# A nanobody against a DUF7674 domain-containing protein from Dyadobacter

Target sequence: MITQFQIIGLLKHELPKMNGKAYFSEIPRAFSSIHASIYCLSDFTRKNLESKHFKTARKCFALAEKIYLDGDIMVQLLIERVFIDSLILEKTIKGKNHLETLIPPVLQKIYLTHQEQISPSHT

Starting nanobody, numbered sequentially along the chain: QVQLQESGGGLVQPGGSLRLSCAASGSDLRLYIAGWYRQAPGKQREPVAISFSPDITQYAEPVKGRFTISRDNAQNKVYLQMNSLKPEDTAVYYCWLFRPARGTSSWGQGTQVTVSS

Co-folded model of the target and the binder:
């Protein structure tokens, strides 16, 4: 089972170019949390999708899936409510929808469910 | 761009309660990390409570157990329930929204909270 301390180390090791400089410039370090790391992962994923850096985006999705499958209940909530919902709310994909081909099956199920809850008129 | 309108400040005696409200417009509150900061006279602005999501919050040590930050995403509002108020809680309180995706913060104009007998 992945703990919150293992997630921070894992992300720094696997995604060294992901940074939270803008995040930490606005939020004091005493208020830093695992939520910040998951939010930054979602933001980094979205930015790589927008820049068509699909290899990096696929790695981000694989890490998010690993964290979800191996995480405790709080970690799973973070992936569902922070990682996935940020992708939906930020509307990261324009034109052709590459998101559906890159989201792993477990996360895709969550994405489609939450998309209906947030924007039920989508077809 | 998000716009913030604060309310609920005022004068209260020690041990009293106030509820601060912040109405956000122009964007979806779910995109934001939300918080309340305060600035006492002659002091630097400091964080009081931060809501990373509806279920994930952090508090400054002096206010733990007394203050509660909450959200109403349907009404696009952020709240700060302040109980057991002390004279040292006297400050201008600011609503704050931060969108890490854009690296931008938005601030309210502030509301005065005064705790004195």
């Amino acid at each position: 089972m992945i703990t919150q301390f293992q997630i921070i180390g894992l992300l720094k090791h696997e995604l060294p170019k992901m940074n939270g400089k803008a995040y930490f410039s606005e939020i004091p370090r005493a208020f830093s949390s695992i939520h910040a790391s998951i939010y930054c992962l979602s933001d980094f994923t979205r930015k790589n999708l927008e820049s068509k850096h699909f290899k990096t985006a696929r790695k981000c999705f694989a890490l998010a899936e690993k964290i979800y499958l191996d995480g405790d209940i709080m970690v799973q909530l973070l992936i569902e409510r922070v990682f996935i919902d940020s992708l939906i709310l930020e509307k990261t994909i324009k034109g052709k929808n590459h998101l559906e081909t890159l989201i792993p099956p477990v996360l895709q199920k969550i994405y489609l469910t939450h998309q209906e809850q947030i924007s039920p008129s989508h077809t | 761009q998000v716009q913030l309108q604060e309310s609920g400040g005022g004068l209260v005696q020690p041990g009293g309660s106030l509820r601060l409200s912040c109405a956000a417009s122009g964007s979806d509150l779910r995109l934001y990390i939300a918080g309340w900061y305060r600035q006492a006279p002659g002091k630097q602005r400091e964080p009081v409570a931060i809501s990373f999501s509806p279920d994930i919050t952090q508090y400054a040590e002096p206010v733990k157990g007394r203050f509660t930050i909450s959200r109403d995403n349907a009404q696009n509002k952020v709240y700060l329930q302040m109980n057991s108020l002390k004279p040292e809680d006297t400050a201008v309180y600011y609503c704050w929204l931060f969108r890490p995706a854009r690296g931008t913060s938005s601030w309210g104009q502030g509301t005065q909270v005064t705790v004195s007998s």

All structures and binding effects here are computed, not measured, with each outcome reflecting a prediction of how well the interface fits.

## Around the target's Ile27

Which way does I33K shift predicted affinity for the target? Downward. In the starting design, our first reference, Ile33 of CDR1 rests against the target's Tyr23, Ile27 and His35. The lysine variant has no reliable pose to inspect, but a charge probably sits poorly among these rings and aliphatic carbons.

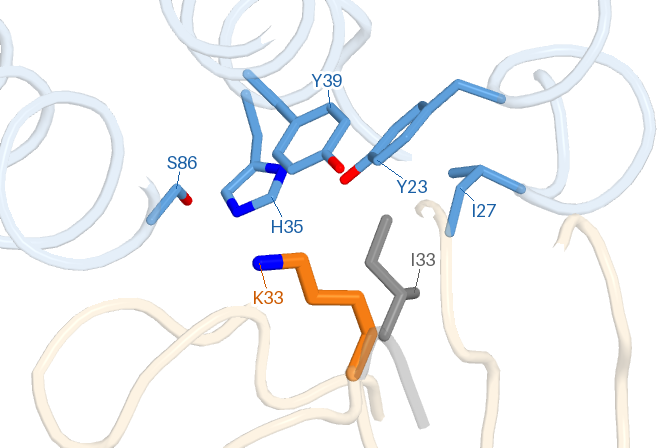
I33K beside the target's Tyr23, Ile27 and His35, with the old side chain gray, the new one orange and target residues blue. In every panel, a dashed line is a polar contact in that particular model; the text counts only contacts that most of the models share.

Would F98R disrupt binding? Yes, the prediction is that it does. Phe98 in CDR3 lies against the target's Tyr23, Glu26 and Ile27. Arginine could in principle pair with that glutamate, yet no convincing pose emerges, suggesting that the ring's nonpolar packing matters more.

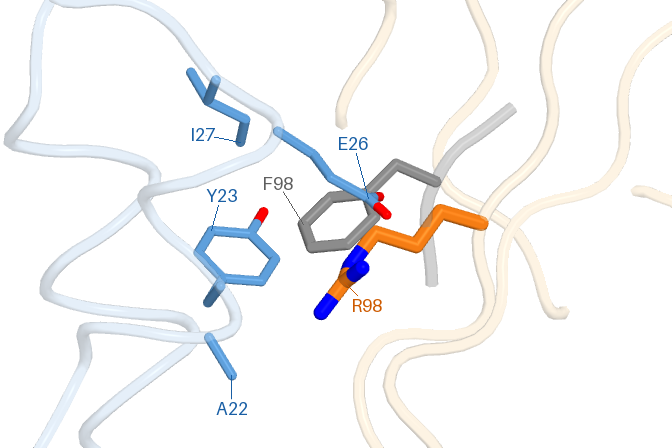
F98R with the target's Tyr23, Glu26 and Ile27.

Should we expect F52L to leave binding intact, or change it? Expect a change for the worse. Phe52 in CDR2 contacts the target's Ile27 and His35, and with leucine the placement becomes uncertain. Hydrophobicity alone seems insufficient, so the ring's size or flatness may matter. The starting design remains the reference.

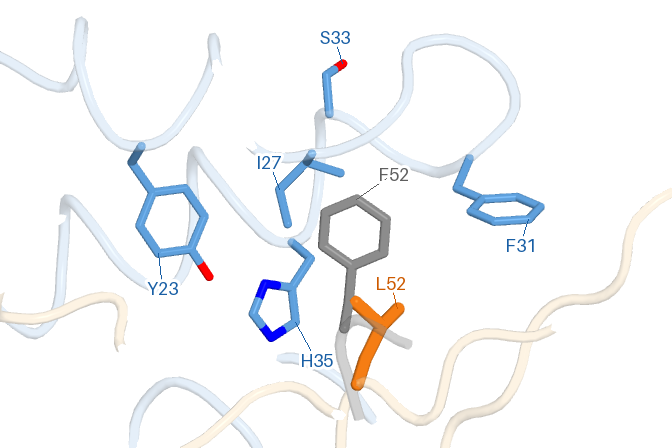
F52L with the target's Ile27, Phe31 and His35.

## CDR2 and the rim of the site

Is the Y59F variant predicted to bind more weakly than the reference, or more strongly? Probably neither. The CDR2 ring only grazes the target's Phe31, with or without its hydroxyl, so that group appears to add little. Tyr59 stays.

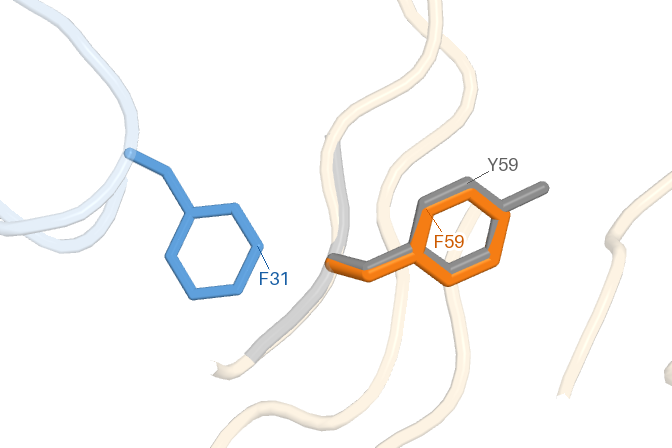
Y59F near the target's Phe31, with the old binder superimposed on the new pose.

In which direction does D55Y move modelled affinity? Upward. Asp55 in CDR2 hardly reaches the target's Leu77, whereas tyrosine lies against the target's Arg81. A longer side chain plausibly bridges a gap here. Elsewhere, the binder's Ala101 gains a backbone hydrogen bond to the target's Tyr39. This variant becomes the reference.

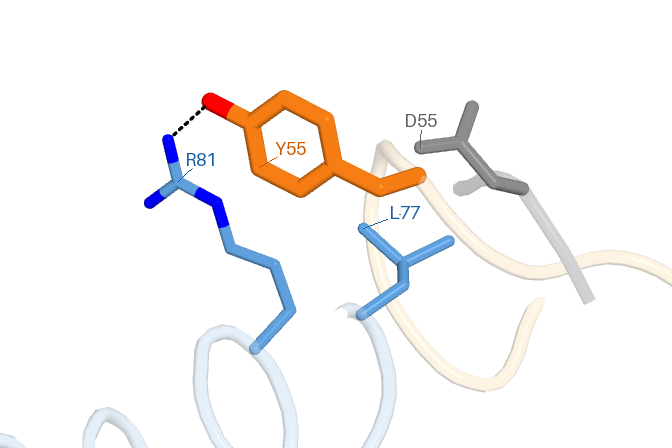
D55Y with the target's Leu77 and Arg81.

Would S105L disturb binding? No, predicted binding looks undisturbed. Ser105 in CDR3 hydrogen-bonds to the target's Glu26, which leucine merely brushes. The binder's Trp96 picks up contact with that glutamate, perhaps offsetting the loss. The replacement is not kept.

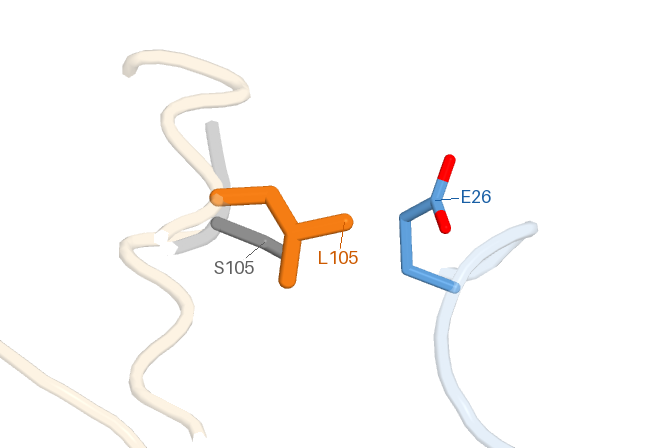
S105L beside the target's Glu26.

Does S53I leave predicted binding intact, or change it? It changes it for the better. Ser53 in CDR2 has only a glancing contact with the target's Arg81, while isoleucine settles against the target's Val82, a natural nonpolar partner.

The neighbors adjust too. The binder's Ile56 trades the target's Leu77 for Met74, and Tyr55 leaves the target's Arg81 while resting on Leu77. The binder's Arg30 loses a hydrogen bond to the backbone of the target's Ile118. The added hydrophobic packing seems to outweigh these losses, and Ile53 joins the reference.

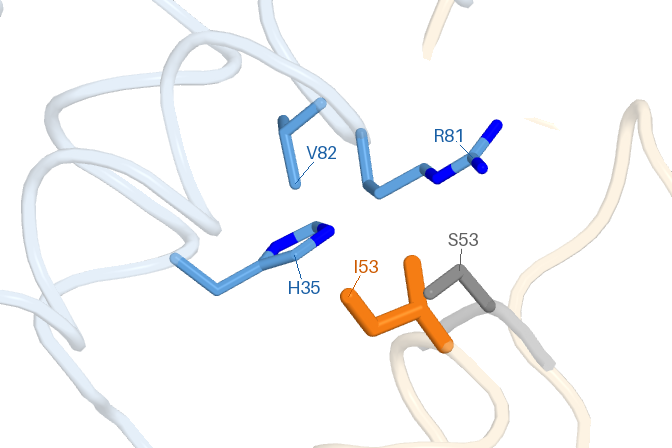
S53I with the target's His35, Arg81 and Val82.

Would Y55E bind more weakly or more strongly? The two are predicted to be roughly equal. Glutamate keeps tyrosine's contact with the target's Leu77 and adds a salt bridge to Arg81, but the binder's Ile53 comes away from the target's Val82. These effects may cancel, and the reference keeps Tyr55.

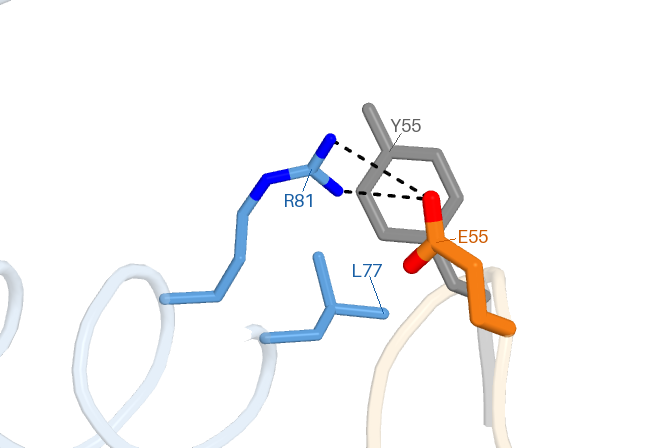
Y55E with the target's Leu77 and Arg81.

Where does F52I+Y55T send predicted affinity? Sharply downward, and the nanobody adopts a different pose. Phe52 covers the target's Ile27 and His35, but Ile52 meets Phe31 and Met74 instead. Thr55 loses tyrosine's hold on the target's Leu77 and finds no lasting partner. This step cannot divide the blame, although it agrees with F52L in suggesting that position 52 needs its ring. We keep neither replacement.

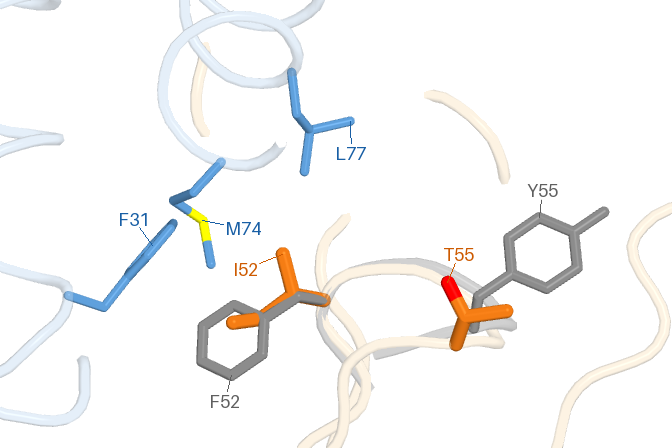
F52I+Y55T with the target's Phe31, Met74 and Leu77, the old binder overlaid on the new pose.

Would I56L disrupt binding? No, it is predicted to enhance it. Both isomers sit against the target's Met74 and Leu78, while the binder's Ile53 moves from the target's Val82 to Leu78. The contacts alone do not explain the gain, though leucine's branching may fit this nonpolar patch better. Leu56 enters the reference.

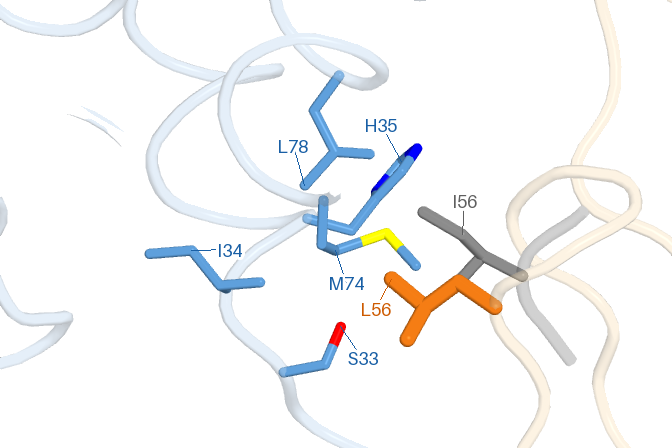
I56L with the target's His35, Met74 and Leu78.

## The Phe31 loop and the tip of CDR3

Should we expect Q58H+Y59F to preserve binding, or change it? Expect it to become much worse. Gln58 in CDR2 lies on the target's Phe31 and hydrogen-bonds to the backbone of Ser32. Histidine touches the target's Pro28 and Phe31 but lacks that bond, and Phe59 has no consistent contact. The binder's Phe52 gains the target's Phe31, while Leu56 and Trp96 lose the target's Leu78 and Glu26, respectively.

Because Y59F alone is neutral on an earlier reference, histidine is the likelier cause, perhaps because its rigid ring cannot reproduce glutamine's hydrogen bond. The pair is dropped.

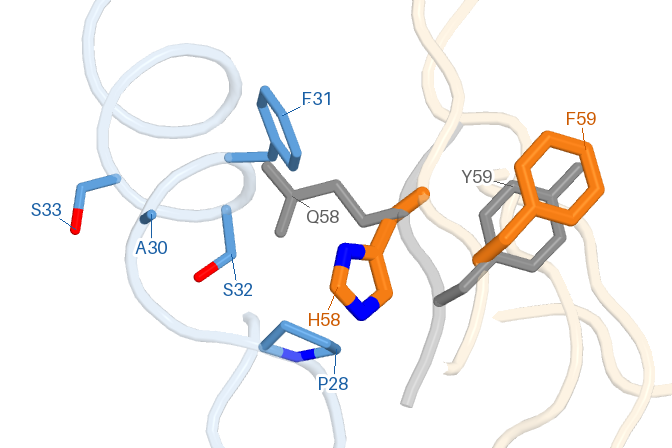
Q58H+Y59F with the target's Pro28, Phe31 and Ser32.

Is P100M+A101K a weaker or a stronger binder than the reference? Much weaker, by prediction. Pro100 in CDR3 rests on the target's Tyr23 and Tyr39, whereas methionine reaches Phe24, His35 and Tyr39. Lys101 retains alanine's backbone bond to the target's Tyr39 and adds contact with Glu90.

However, the pose shifts. Despite new contacts elsewhere, the binder's framework Pro47 leaves the target's Phe31, Leu56 leaves the target's Leu78, and Gln58 loses its backbone partner. Added bulk or the loss of proline's rigidity could be responsible, and neither replacement is kept.

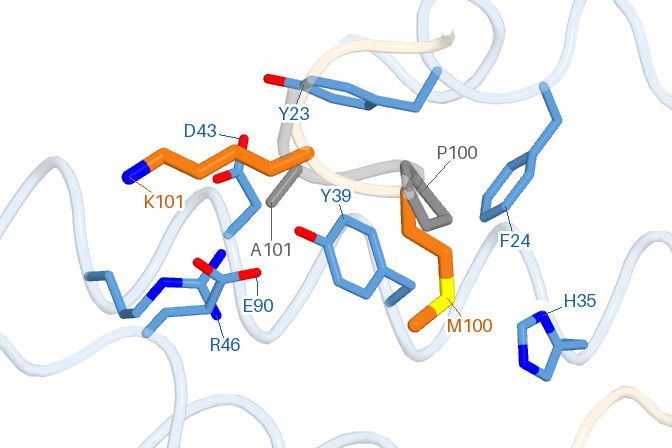
P100M+A101K with the target's Tyr23, Phe24, His35, Tyr39 and Glu90.

Which way does Y55E shift affinity now that Leu56 is present? Neither way, with predicted affinity about unchanged. Glutamate again preserves the contact with the target's Leu77 and pairs with Arg81, while the binder's Arg30 loses touch with the target's Ile118. The salt bridge seems only to match what tyrosine offers, so the reference stands.

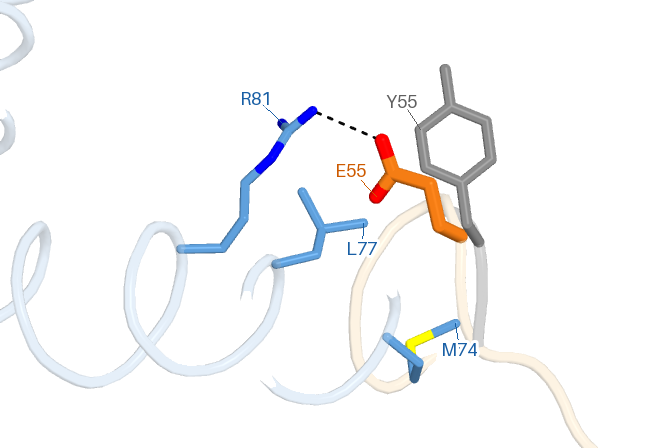
Y55E with the target's Met74, Leu77 and Arg81.

Would I33S+Y59K disrupt binding? Yes, severely, according to the prediction, and no dependable pose remains. Serine removes much of the side chain that meets the target's Tyr23, Ile27 and His35, and lysine places a charge where tyrosine skims the target's Phe31. Lost nonpolar packing at position 33 would fit the I33K result, but either replacement could contribute. Both are discarded.

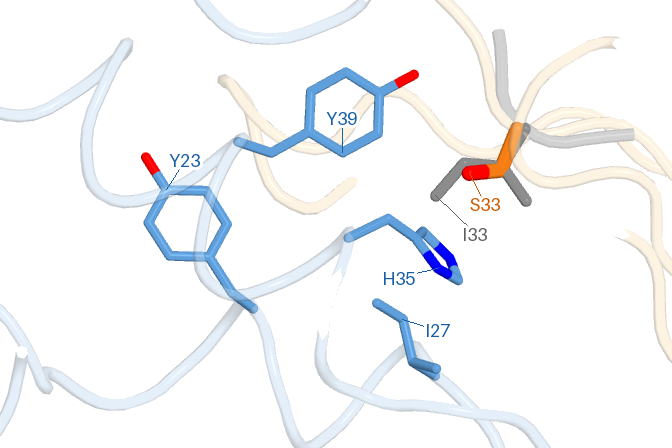
I33S with the target's Tyr23, Ile27 and His35.

Does Y55E+A101S leave modelled binding as it is, or change it? It changes it for the better. Glu55 keeps the contact with the target's Leu77 and forms its salt bridge to Arg81. Ser101 preserves the backbone bond to the target's Tyr39 and adds a hydrogen bond to Glu90, which alanine's methyl cannot make.

Since Y55E alone is neutral on this same reference, serine probably tips the balance, though it may need the glutamate alongside it. Both go into the reference.

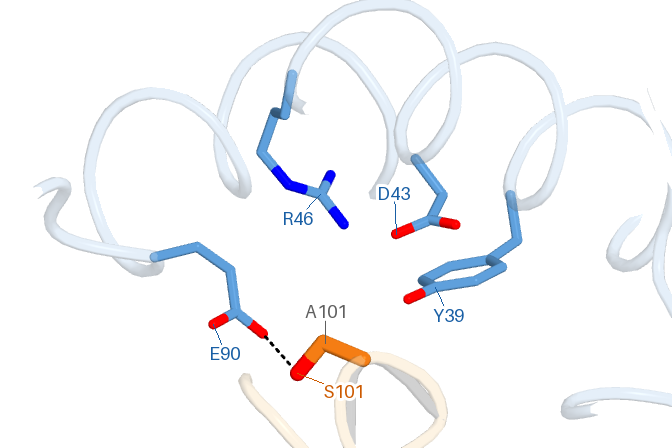
A101S with the target's Tyr39, Arg46 and Glu90.

Would the Y59M variant bind more weakly or more strongly? More weakly, the prediction says. Tyr59's faint contact with the target's Phe31 disappears, which hardly explains the decline. Since phenylalanine is tolerated here, an aromatic ring may help support the binder's own structure. Tyr59 stays.

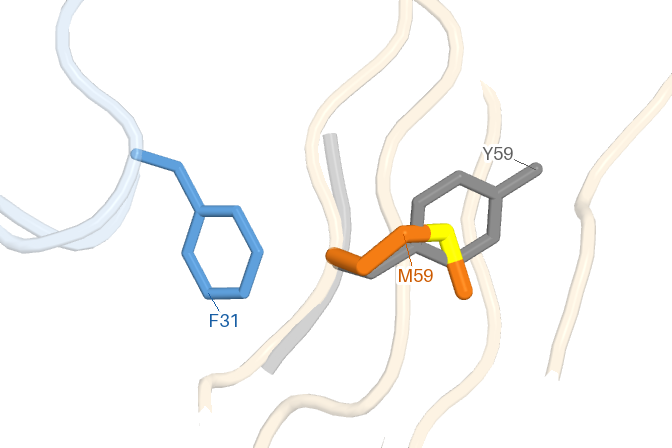
Y59M near the target's Phe31.

In which direction does Q58A+F98Y move predicted affinity? Downward. Ala58 still touches the target's Phe31 but cannot bond to the Ser32 backbone. Tyr98 keeps the target's Tyr23 and hydrogen-bonds to its backbone, yet gives up Glu26 and Ile27. The binder's Asp28 gains the target's Leu89, while Leu56 loses the target's Leu78. Either replacement could be costly, and we retain neither.

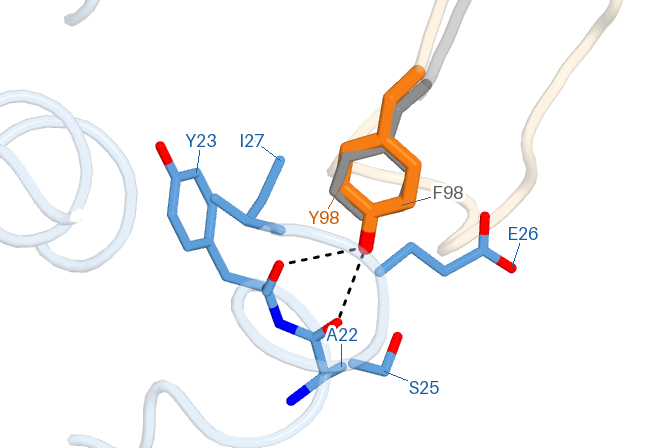
F98Y with the target's Tyr23, Glu26 and Ile27.

Would P54E+G103P disrupt binding? Yes, predicted binding weakens. Like proline, Glu54 in CDR2 scarcely meets the target's Arg81, and no salt bridge forms. Gly103 in CDR3 skirts the target's Ala22 and Glu26, whereas proline presses on Ala22. The binder's Phe52 also gains the target's Phe31. These contacts do not account for the drop, but removing one proline and introducing another may disturb the loops. The reference is unchanged.

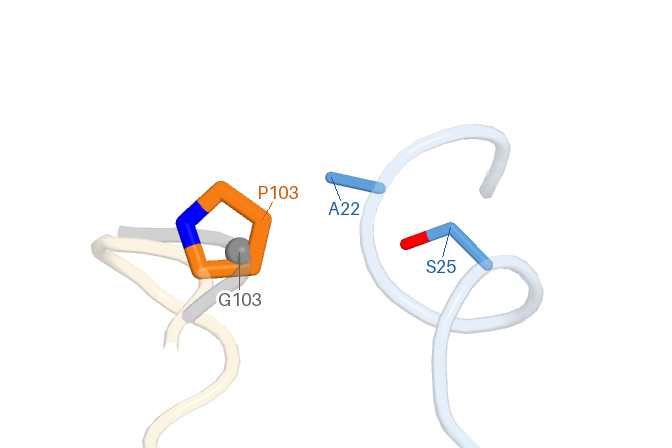
G103P with the target's Ala22 and Ser25.

## The whole interface

The best design carries S53I+D55E+I56L+A101S. Its modelled interface is confident, and it is predicted to bind far better than the starting nanobody.

Its sequence: QVQLQESGGGLVQPGGSLRLSCAASGSDLRLYIAGWYRQAPGKQREPVAISFIPELTQYAEPVKGRFTISRDNAQNKVYLQMNSLKPEDTAVYYCWLFRPSRGTSSWGQGTQVTVSS

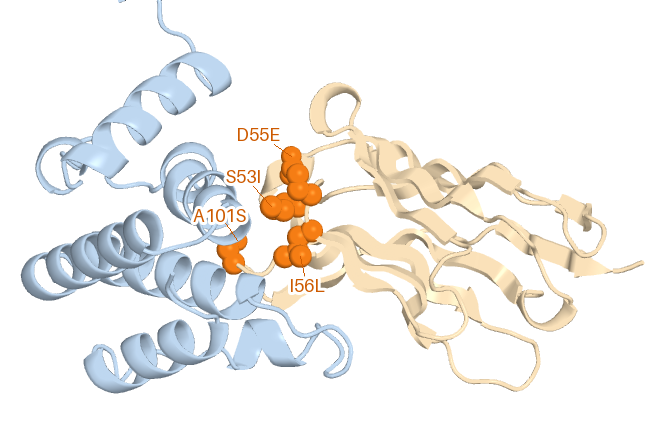
The final complex, with the target pale blue, the binder pale orange and the side chains that differ from the start as orange spheres.

What does this target want from a binder? The predictions favor a nonpolar core, with the binder's Ile33, Phe52 and Phe98 covering the target's Tyr23, Ile27 and His35. Beside it, they favor the binder's Ile53 and Leu56 on the patch formed by the target's Met74 and Leu78. Position 55 appears to need enough reach for the target's Leu77 or Arg81, which tyrosine and glutamate both provide.

At the edges, the favored design uses Gln58 to bond to the target's Ser32 backbone and a small Ser101 to bond to the target's Glu90, with Pro100 left in place and an aromatic ring at 59. The predictions argue against positive charges at 33 or 98 and aliphatic substitutes at 52. On the less certain evidence of paired replacements, they also discourage losing Gln58, enlarging the CDR3 tip, or removing and adding loop prolines.